Mutating a nanobody against the flagellar brake protein YcgR

The target is the c-di-GMP-binding flagellar brake protein YcgR from Marinobacter.

Target sequence: MQVNAGIQITDSSGETFTGTCIDLSATGMQLLVDRPMEVGATLSTRMDSADAQVAALETECEVMRCQQQDDGYLLGVNITRLAQ

Starting nanobody, numbered sequentially along the chain rather than by an antibody scheme: EVQLVESGGGLVQAGDSLRLSCTASGRLASNEAVAWFRQAPGKEREFVSVIRWSDGGTDYADSVRGRFSISADSAKNTVYLQMNSLKPEDTAVYYCAVGLNWPGFDLRAADSYLHWGQGTQVTVSS

Modelled complex:
């Protein structure tokens, strides 16, 4: 499902930055970010819904691919856990 | 990782009732849903029922509506499927699944589900 929404990302060092969630499924996301990330790296995400009555989506993920694009880096990530 | 364990399957006669249980190893978030799917030999896995964790809302496949009832005990991280008036056509492996309840996702579709149990066999003889 195409989402094209801002997403907060926290890497394994605890650094938090913002990217764009391009596409969301139950098992994964494509994320556009401003920095490369290694395959196998873990990250946490938080994405707010446009509907304020829907709780934010918080996930734990693993980077499966990282592709340089004209406007950043496109990450393919697997969701390993849905968190609260 | 969330792990799901189904139980309660067995061999019964047509017209009997069974109750399936699905216990999750961790707490479920408000943006999750728990569903039952089933797969008969030689058939594709099909949707049976779902309960949304956010509000307890439920949905059922037409083939089971009025006969099956899904419920949850959040204190036990457990979802139940009460199956009444069982028919031979209900014979299948029943799977519990946890998935994403998010705007635009179809909770009847298997693609909305991240974690799956190993399944429990239900056999209904005539």
């Amino acid at each position: 499902m195409q989402v094209n929404a801002g997403i907060q990302i926290t890497d394994s060092s605890g650094e938090t930055f913002t990217g764009t969630c391009i596409d969301l499924s139950a098992t994964g996301m494509q994320l556009l970010v401003d920095r490369p990330m290694e395959v196998g790296a873990t990250l946490s995400t938080r994405m707010d819904s446009a509907d304020a009555q829907v709780a934010a989506l918080e996930t734990e993920c693993e980077v499966m691919r990282c592709q340089q694009q004209d406007d950043g880096y496109l990450l393919g990530v697997n969701i390993t856990r849905l968190a609260q | 990782e969330v792990q799901l364990v189904e139980s309660g399957g067995g061999l019964v006669q047509a017209g009997d009732s069974l109750r399936l249980s699905c216990t999750a190893s961790g707490r479920l978030a408000s943006n999750e849903a728990v569903a039952w799917f089933r797969q008969a030999p030689g058939k594709e896995r099909e949707f049976v029922s779902v309960i949304r964790w956010s509000d307890g809302g439920t949905d059922y496949a037409d083939s089971v509506r009025g006969r099956f009832s899904i419920s949850a005990d959040s204190a036990k991280n457990t979802v139940y499927l009460q199956m009444n008036s069982l028919k031979p056509e209900d014979t299948a492996v029943y799977y519990c699944a946890v998935g994403l309840n998010w705007p635009g996702f179809d909770l009847r579709a298997a693609d909305s589900y991240l974690h799956w149990g190993q399944g429990t066999q239900v056999t209904v003889s005539s």

All structures and changes in binding described here come from computation, and none has been checked by measurement.

The first design carries L100I in CDR3, and it behaves as an improved binder in the prediction. The original leucine lies against target L24, A26 and L57, and the isoleucine keeps A26 and L57 while letting go of L24. Nearby, binder N31 trades its hydrogen bond to the backbone of target A56 for packing on L57, and binder W102 picks up A56. Isoleucine is just as hydrophobic as leucine but branches closer to the backbone, so the gain plausibly comes from a shape that lets its neighbors settle better on this nonpolar patch. The L100I design becomes the template.

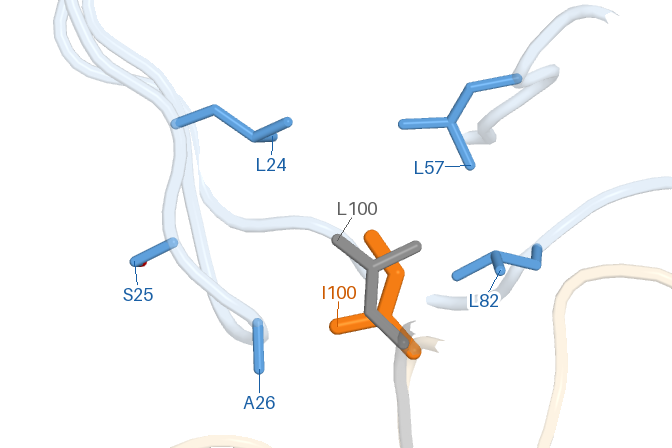
L100I beside target L24, S25, A26, L57 and L82, with the old side chain in gray, the new one in orange and the target's residues in blue. The close-ups each come from a single predicted structure, whose polar contacts are dashed; the description keeps to bonds found in a majority of the models.

Basically, L114E, further along CDR3, pushes predicted binding downward. The leucine rests on target T27, and the glutamate touches both T27 and A26, while binder I100 loses target L57. Neither an alanine nor a threonine can neutralize a carboxylate, so the wider contact probably fails to repay the cost of drawing a charge partly out of water. The template keeps L114.

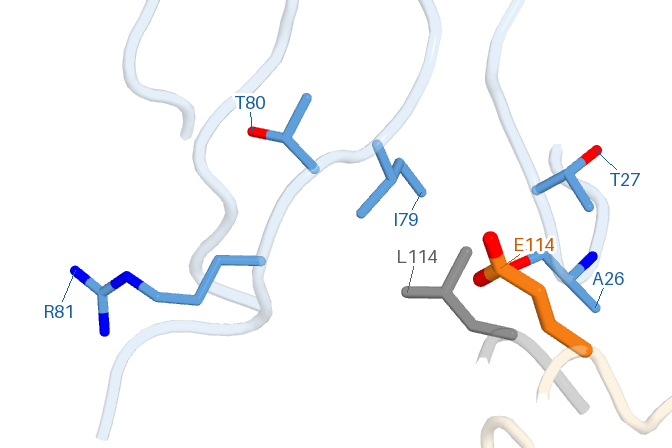
L114E with target A26, T27, I79, T80 and R81.

It seems that F105N, when placed in the template, is very unfavorable to predicted binding. F105, in CDR3, spreads its ring across target M1, L24, S25 and A26. With asparagine there, the nanobody cannot be positioned reliably on the target, so we have no new contacts to read. A small polar amide is presumably a poor substitute for a broad hydrophobic face, and the mutation is dropped.

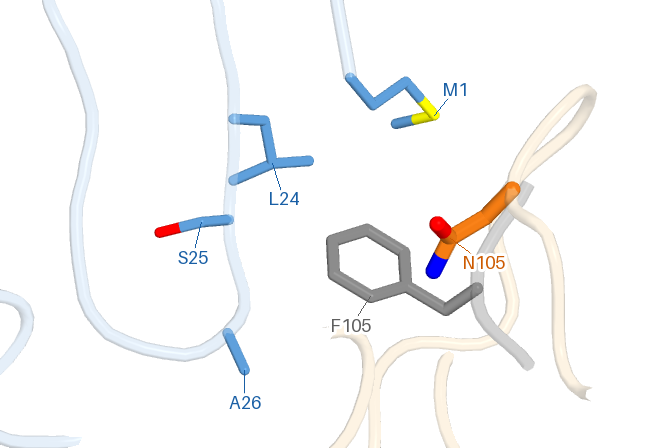
F105N with target M1, L24, S25 and A26.

Variant F105A is modelled as a severely compromised binder. Alanine removes the ring without adding a polar group, and again no trustworthy complex emerges. This suggests that simply losing the cover over target M1 and L24 to A26 is enough to do the damage. The template is unchanged.

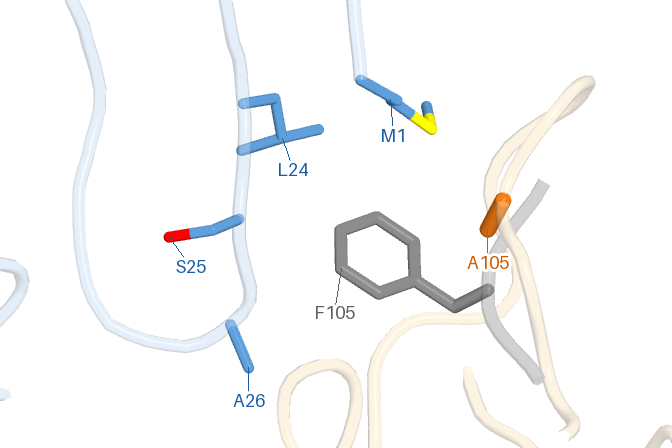
F105A with target M1, L24, S25 and A26.

F105T sends computed binding sharply downward. Threonine offers a methyl group and a hydroxyl that might in principle suit target L24 and S25, but the model finds no convincing way to dock this design. Such a short, branched side chain probably cannot span the surface that the phenyl ring covers, and it is set aside.

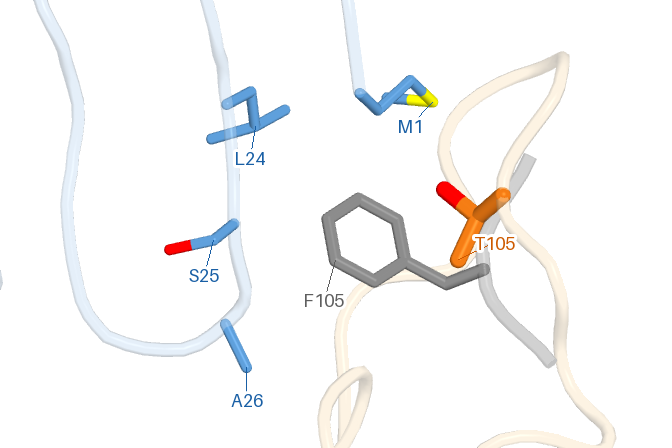
F105T with target M1, L24, S25 and A26.

Placed in the template, F105Y appears highly unfavorable to predicted binding. Tyrosine keeps the ring and adds only a hydroxyl at its tip, yet the binding arrangement becomes uncertain here too. Being aromatic is evidently not sufficient. My inference is that the site around target M1 and L24 has no room for the hydroxyl, or no partner to replace the water it would give up. F105 stays.

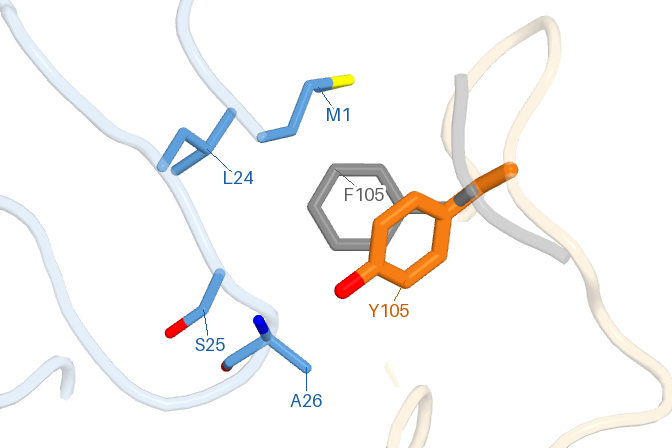
F105Y, laid onto the template's pose, with target M1, L24, S25 and A26.

The F105W design behaves as a much poorer binder in the calculation. Tryptophan supplies plenty of hydrophobic surface, but its larger indole also leaves us without a dependable complex, and it is not kept. With smaller, more polar and bulkier residues all failing, the simplest reading is that the site formed by target M1, L24, S25 and A26 is closely matched to phenylalanine in both size and polarity.

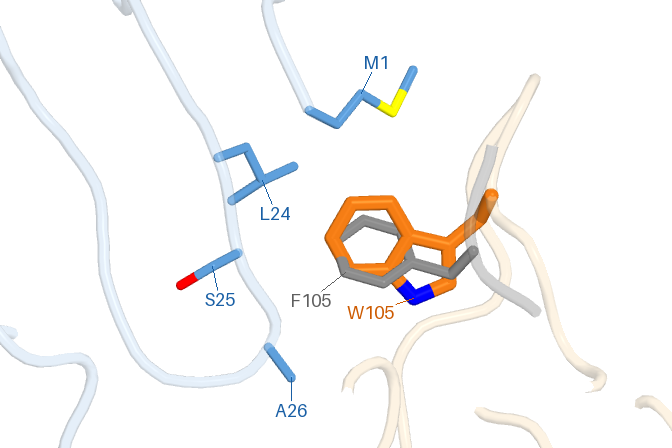
F105W with target M1, L24, S25 and A26.

In CDR1, E32R pushes expected binding down. The glutamate packs on target L82, and the arginine holds that contact while adding hydrogen bonds to the backbone of L82 and A83. The surroundings shift as well. Binder N31 moves from target L57 to A55 and regains its hydrogen bond to the A56 backbone, and binder L114 reaches target L82, but binder I100 loses A26 and W102 loses A56. Exposed hydrogen bonds often earn little because water makes them equally well, and here they may not compensate for the disturbed packing or the reversed charge. The template retains E32.

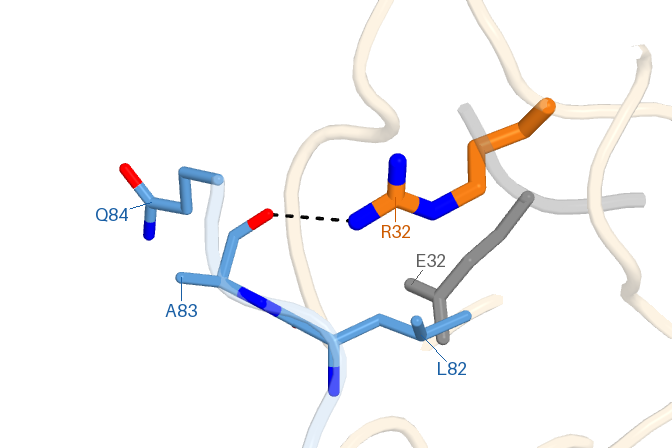
E32R with target L82, A83 and Q84.

It seems that P103L, in CDR3, is inconsequential for predicted binding. Leucine sits on target V54, in a loop, just as the proline does. Next door, binder W102 gains a hydrogen bond to the backbone of target A55 and gives up D48, while binder N31 and I100 both come off target L57. Either nonpolar side chain can apparently cover the valine, and the other changes may roughly cancel. With nothing gained, P103 remains.

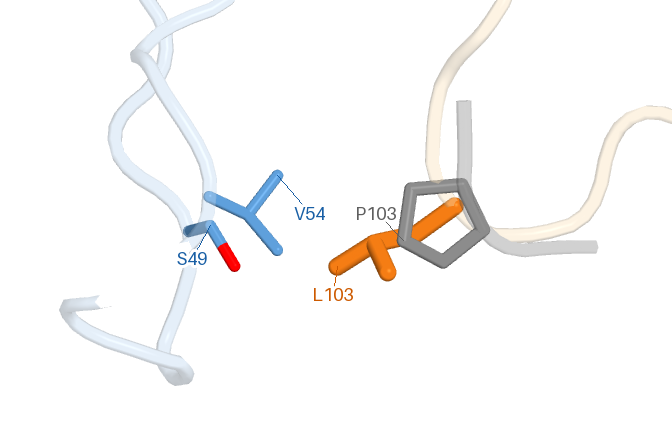
P103L with target S49 and V54.

Variant I100P comes out as a badly compromised binder in the prediction. The isoleucine packs on target A26 and L57, whereas the proline design has no orientation on the target that we can trust. Proline has less reach than leucine or isoleucine, lacks a backbone NH and restricts the chain, so it could both remove packing and distort the loop that carries binder W102 and F105. I100 is kept.

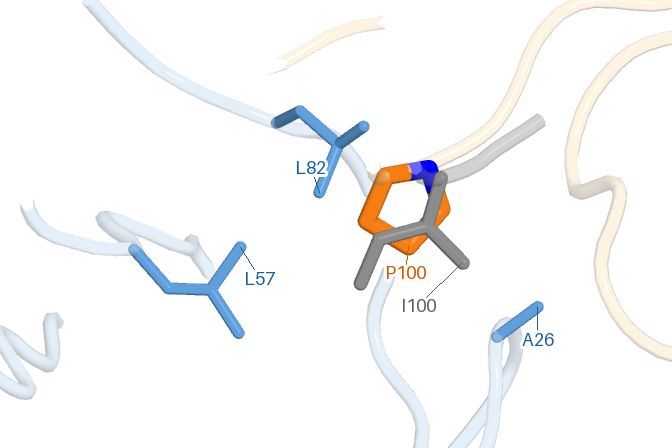
I100P with target A26, L57 and L82.

R27G, in CDR1, drives modelled binding steeply downward. The arginine has no persistent contact with the target, and the glycine only brushes target Q84, while binder W102 loses target D48 and A56. These contacts do not account for so large a drop. Glycine may loosen CDR1, or the arginine may help support the loop's shape, but that is conjecture. R27 stays in the template.

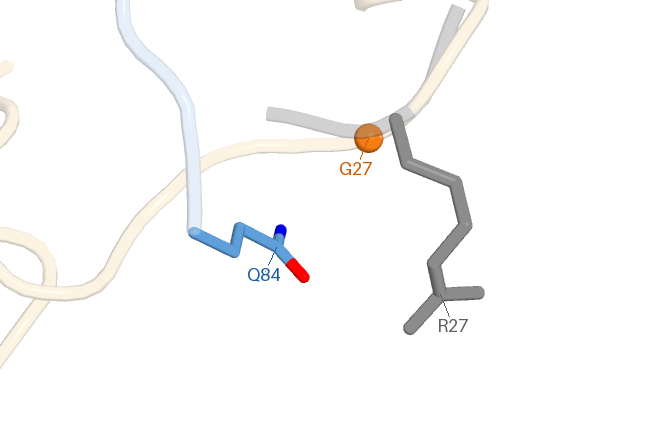
R27G with target Q84.

S112A, when introduced into the template's CDR3, looks unfavorable to computed binding. Serine and alanine both only graze target A26, so little changes at the position itself. Elsewhere, binder I100 slips off target L57 and W102 off A56. The serine hydroxyl may help hold CDR3 in shape, although the contacts with the target cannot establish that. The mutation is not carried forward.

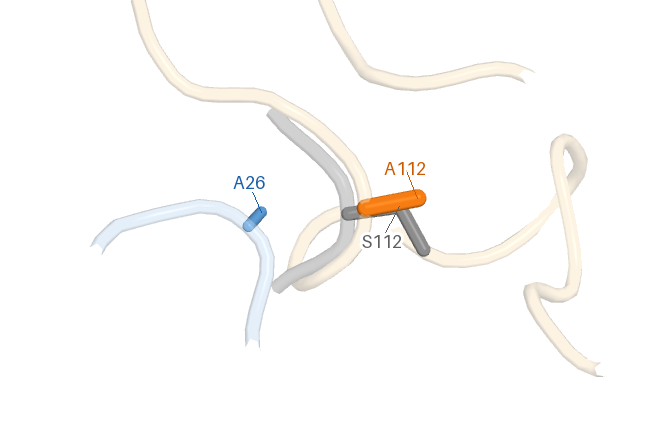
S112A with target A26.

The P103A design is predicted to behave as a weaker binder. Alanine no longer packs on target V54 and makes only glancing contact with M1 and S49. The accompanying changes are the same as with P103L: binder W102 gains the hydrogen bond to target A55 and loses D48, and binder N31 and I100 leave target L57. That comparison points to V54 as the difference, since proline and leucine both cover it and alanine does not. The proline is retained.

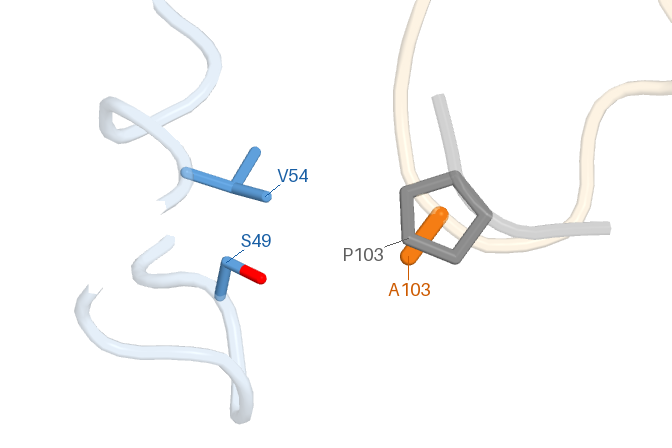
P103A with target S49 and V54.

Basically, N31T in CDR1 moves predicted binding upward. In the template the asparagine packs on target L57, having lost the backbone hydrogen bond it made in the starting design. Threonine keeps L57 and adds target A55, with no other contacts changing. Its methyl group likely suits these nonpolar neighbors better than an amide does. N31T joins L100I in the template.

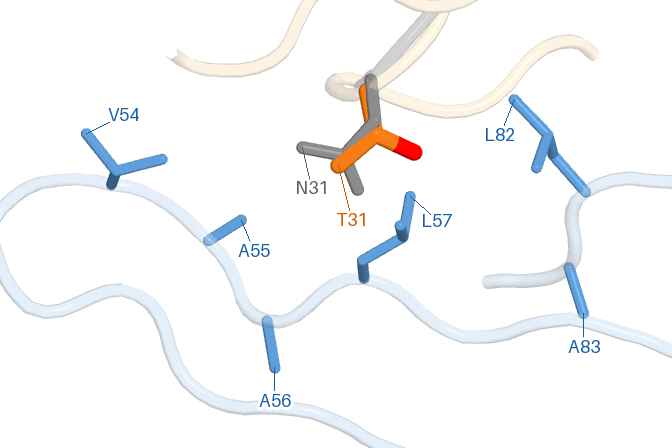
N31T with target V54, A55, A56, L57, L82 and A83.

It seems that L114D, placed in this template, is strongly unfavorable to modelled binding. The leucine here only skims target A26, T27, I79, T80 and R81, yet with aspartate the complex can no longer be modelled with confidence. One might expect target R81 to welcome an acid, but both acids tried at this position do worse than leucine. A negative charge is probably costly against this partly nonpolar surface, and the shorter aspartate would have less freedom than glutamate to turn it toward solvent. L114 stays.

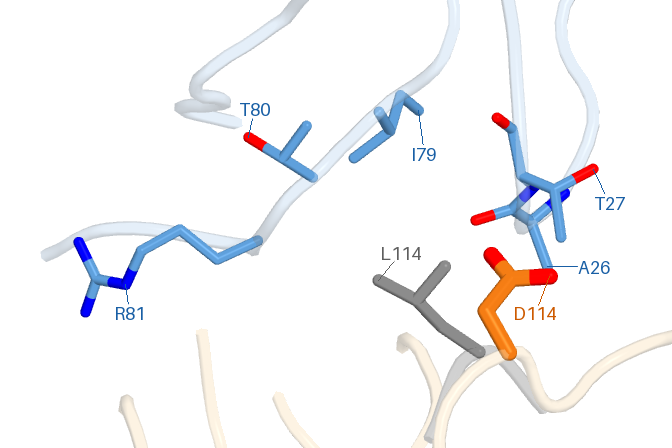
L114D, laid onto the template's pose, with target A26, T27, I79, T80 and R81.

Variant Y113V, in CDR3, behaves in the prediction as a binder roughly equivalent to the template. The tyrosine is in marginal contact with target A26, and the valine is similarly marginal with A26 and T27. Binder A29 gains packing on target L82, F105 on A26 and L114 on I79, while binder T31 loses target A55 and L57. The large ring appears dispensable, and the shifts around it seem to balance. The valine is not adopted.

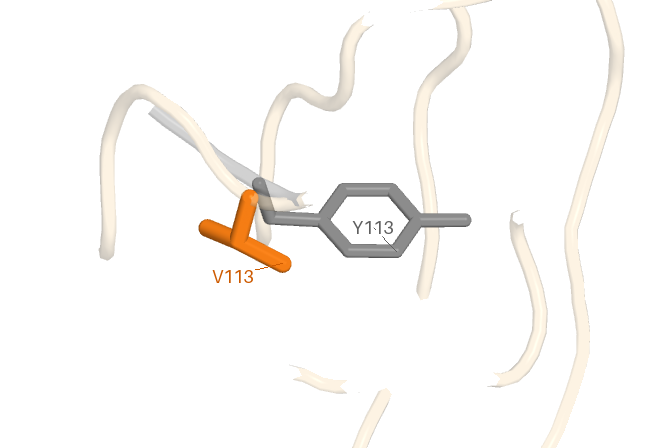
Y113V, with no target residue close enough to be drawn.

A29L, in CDR1, pushes expected binding up. The alanine reaches only target Q84, whereas leucine lies along L82, A83 and Q84 at the end of the target chain. Binder S30 now hydrogen bonds to target Q84, binder F105 gains A26, and binder L114 packs on R81. In exchange, binder T31 leaves target A55 and L57, and I100 also leaves L57. The longer hydrophobic side chain probably buries enough of the C-terminal stretch to outweigh those losses. A29L enters the template alongside L100I and N31T.

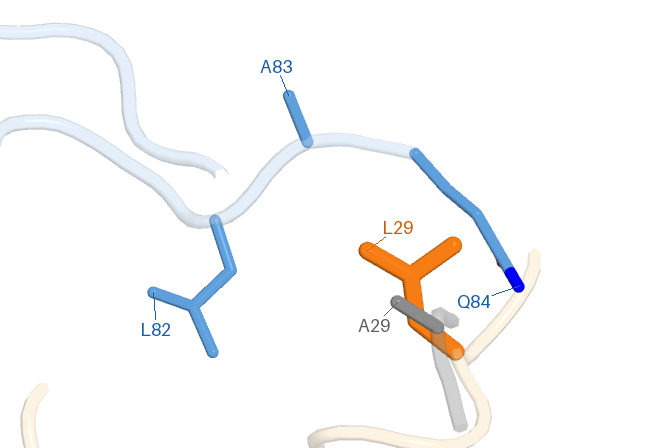
A29L with target L82, A83 and Q84.

Y113H, when placed in the template, appears favorable to predicted binding. Histidine, like tyrosine, makes only a faint contact with target A26, and nothing else is gained or lost, so the contacts leave the improvement unexplained. A smaller polar ring may sit more comfortably at the rim of the interface or against the rest of CDR3. Since valine made little difference in the previous template, size alone is unlikely to be the answer. The mutation is kept.

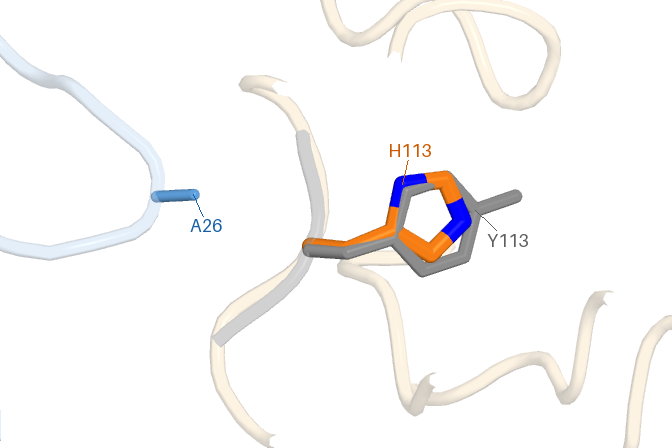
Y113H with target A26.

The best design overall combines A29L, N31T, L100I and Y113H. It is predicted to bind far better than the starting nanobody, and its interface is modelled with confidence.

Final sequence: EVQLVESGGGLVQAGDSLRLSCTASGRLLSTEAVAWFRQAPGKEREFVSVIRWSDGGTDYADSVRGRFSISADSAKNTVYLQMNSLKPEDTAVYYCAVGINWPGFDLRAADSHLHWGQGTQVTVSS

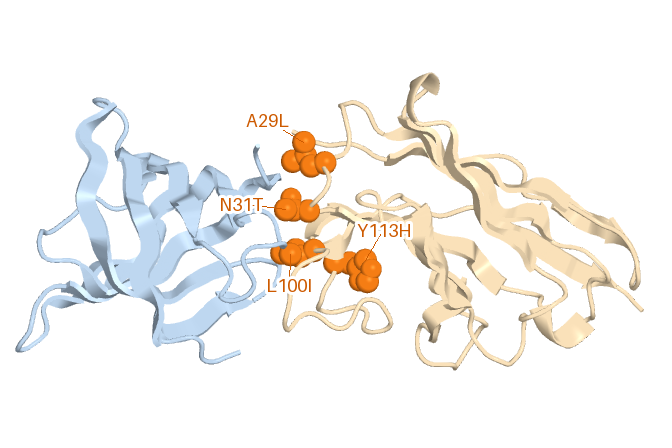
The whole final complex, with the target in pale blue, the binder in pale orange and the side chains that differ from the start as orange spheres.

What the predictions favor against this target is a largely hydrophobic CDR3 with closely fitted side chains. Binder position 105 wants phenylalanine over target M1, L24, S25 and A26, and tolerates none of the replacements tried. W102, never mutated here, covers target L24, M47, S49 and L57 and hydrogen bonds to the A55 backbone in the final model. Position 100 does best with isoleucine, which ends up on target A26 and L82, and position 103 needs enough nonpolar bulk to cover V54, whether from proline or leucine. Binder L114 lies on target T27, I79 and R81, with binder H115 also against R81.

In CDR1, the predictions favor leucine at 29 along target L82 to Q84, and glutamate over arginine at 32 against L82. Threonine at 31 and histidine at 113 each help when introduced, although neither packs firmly on the target in the final model. The things to avoid are acids at 114, proline at 100, alanine at 103, and exchanging nonpolar packing for exposed hydrogen bonds. Binder R27 and S112 are also worth preserving, since trimming either lowers predicted binding even though they hardly meet the target.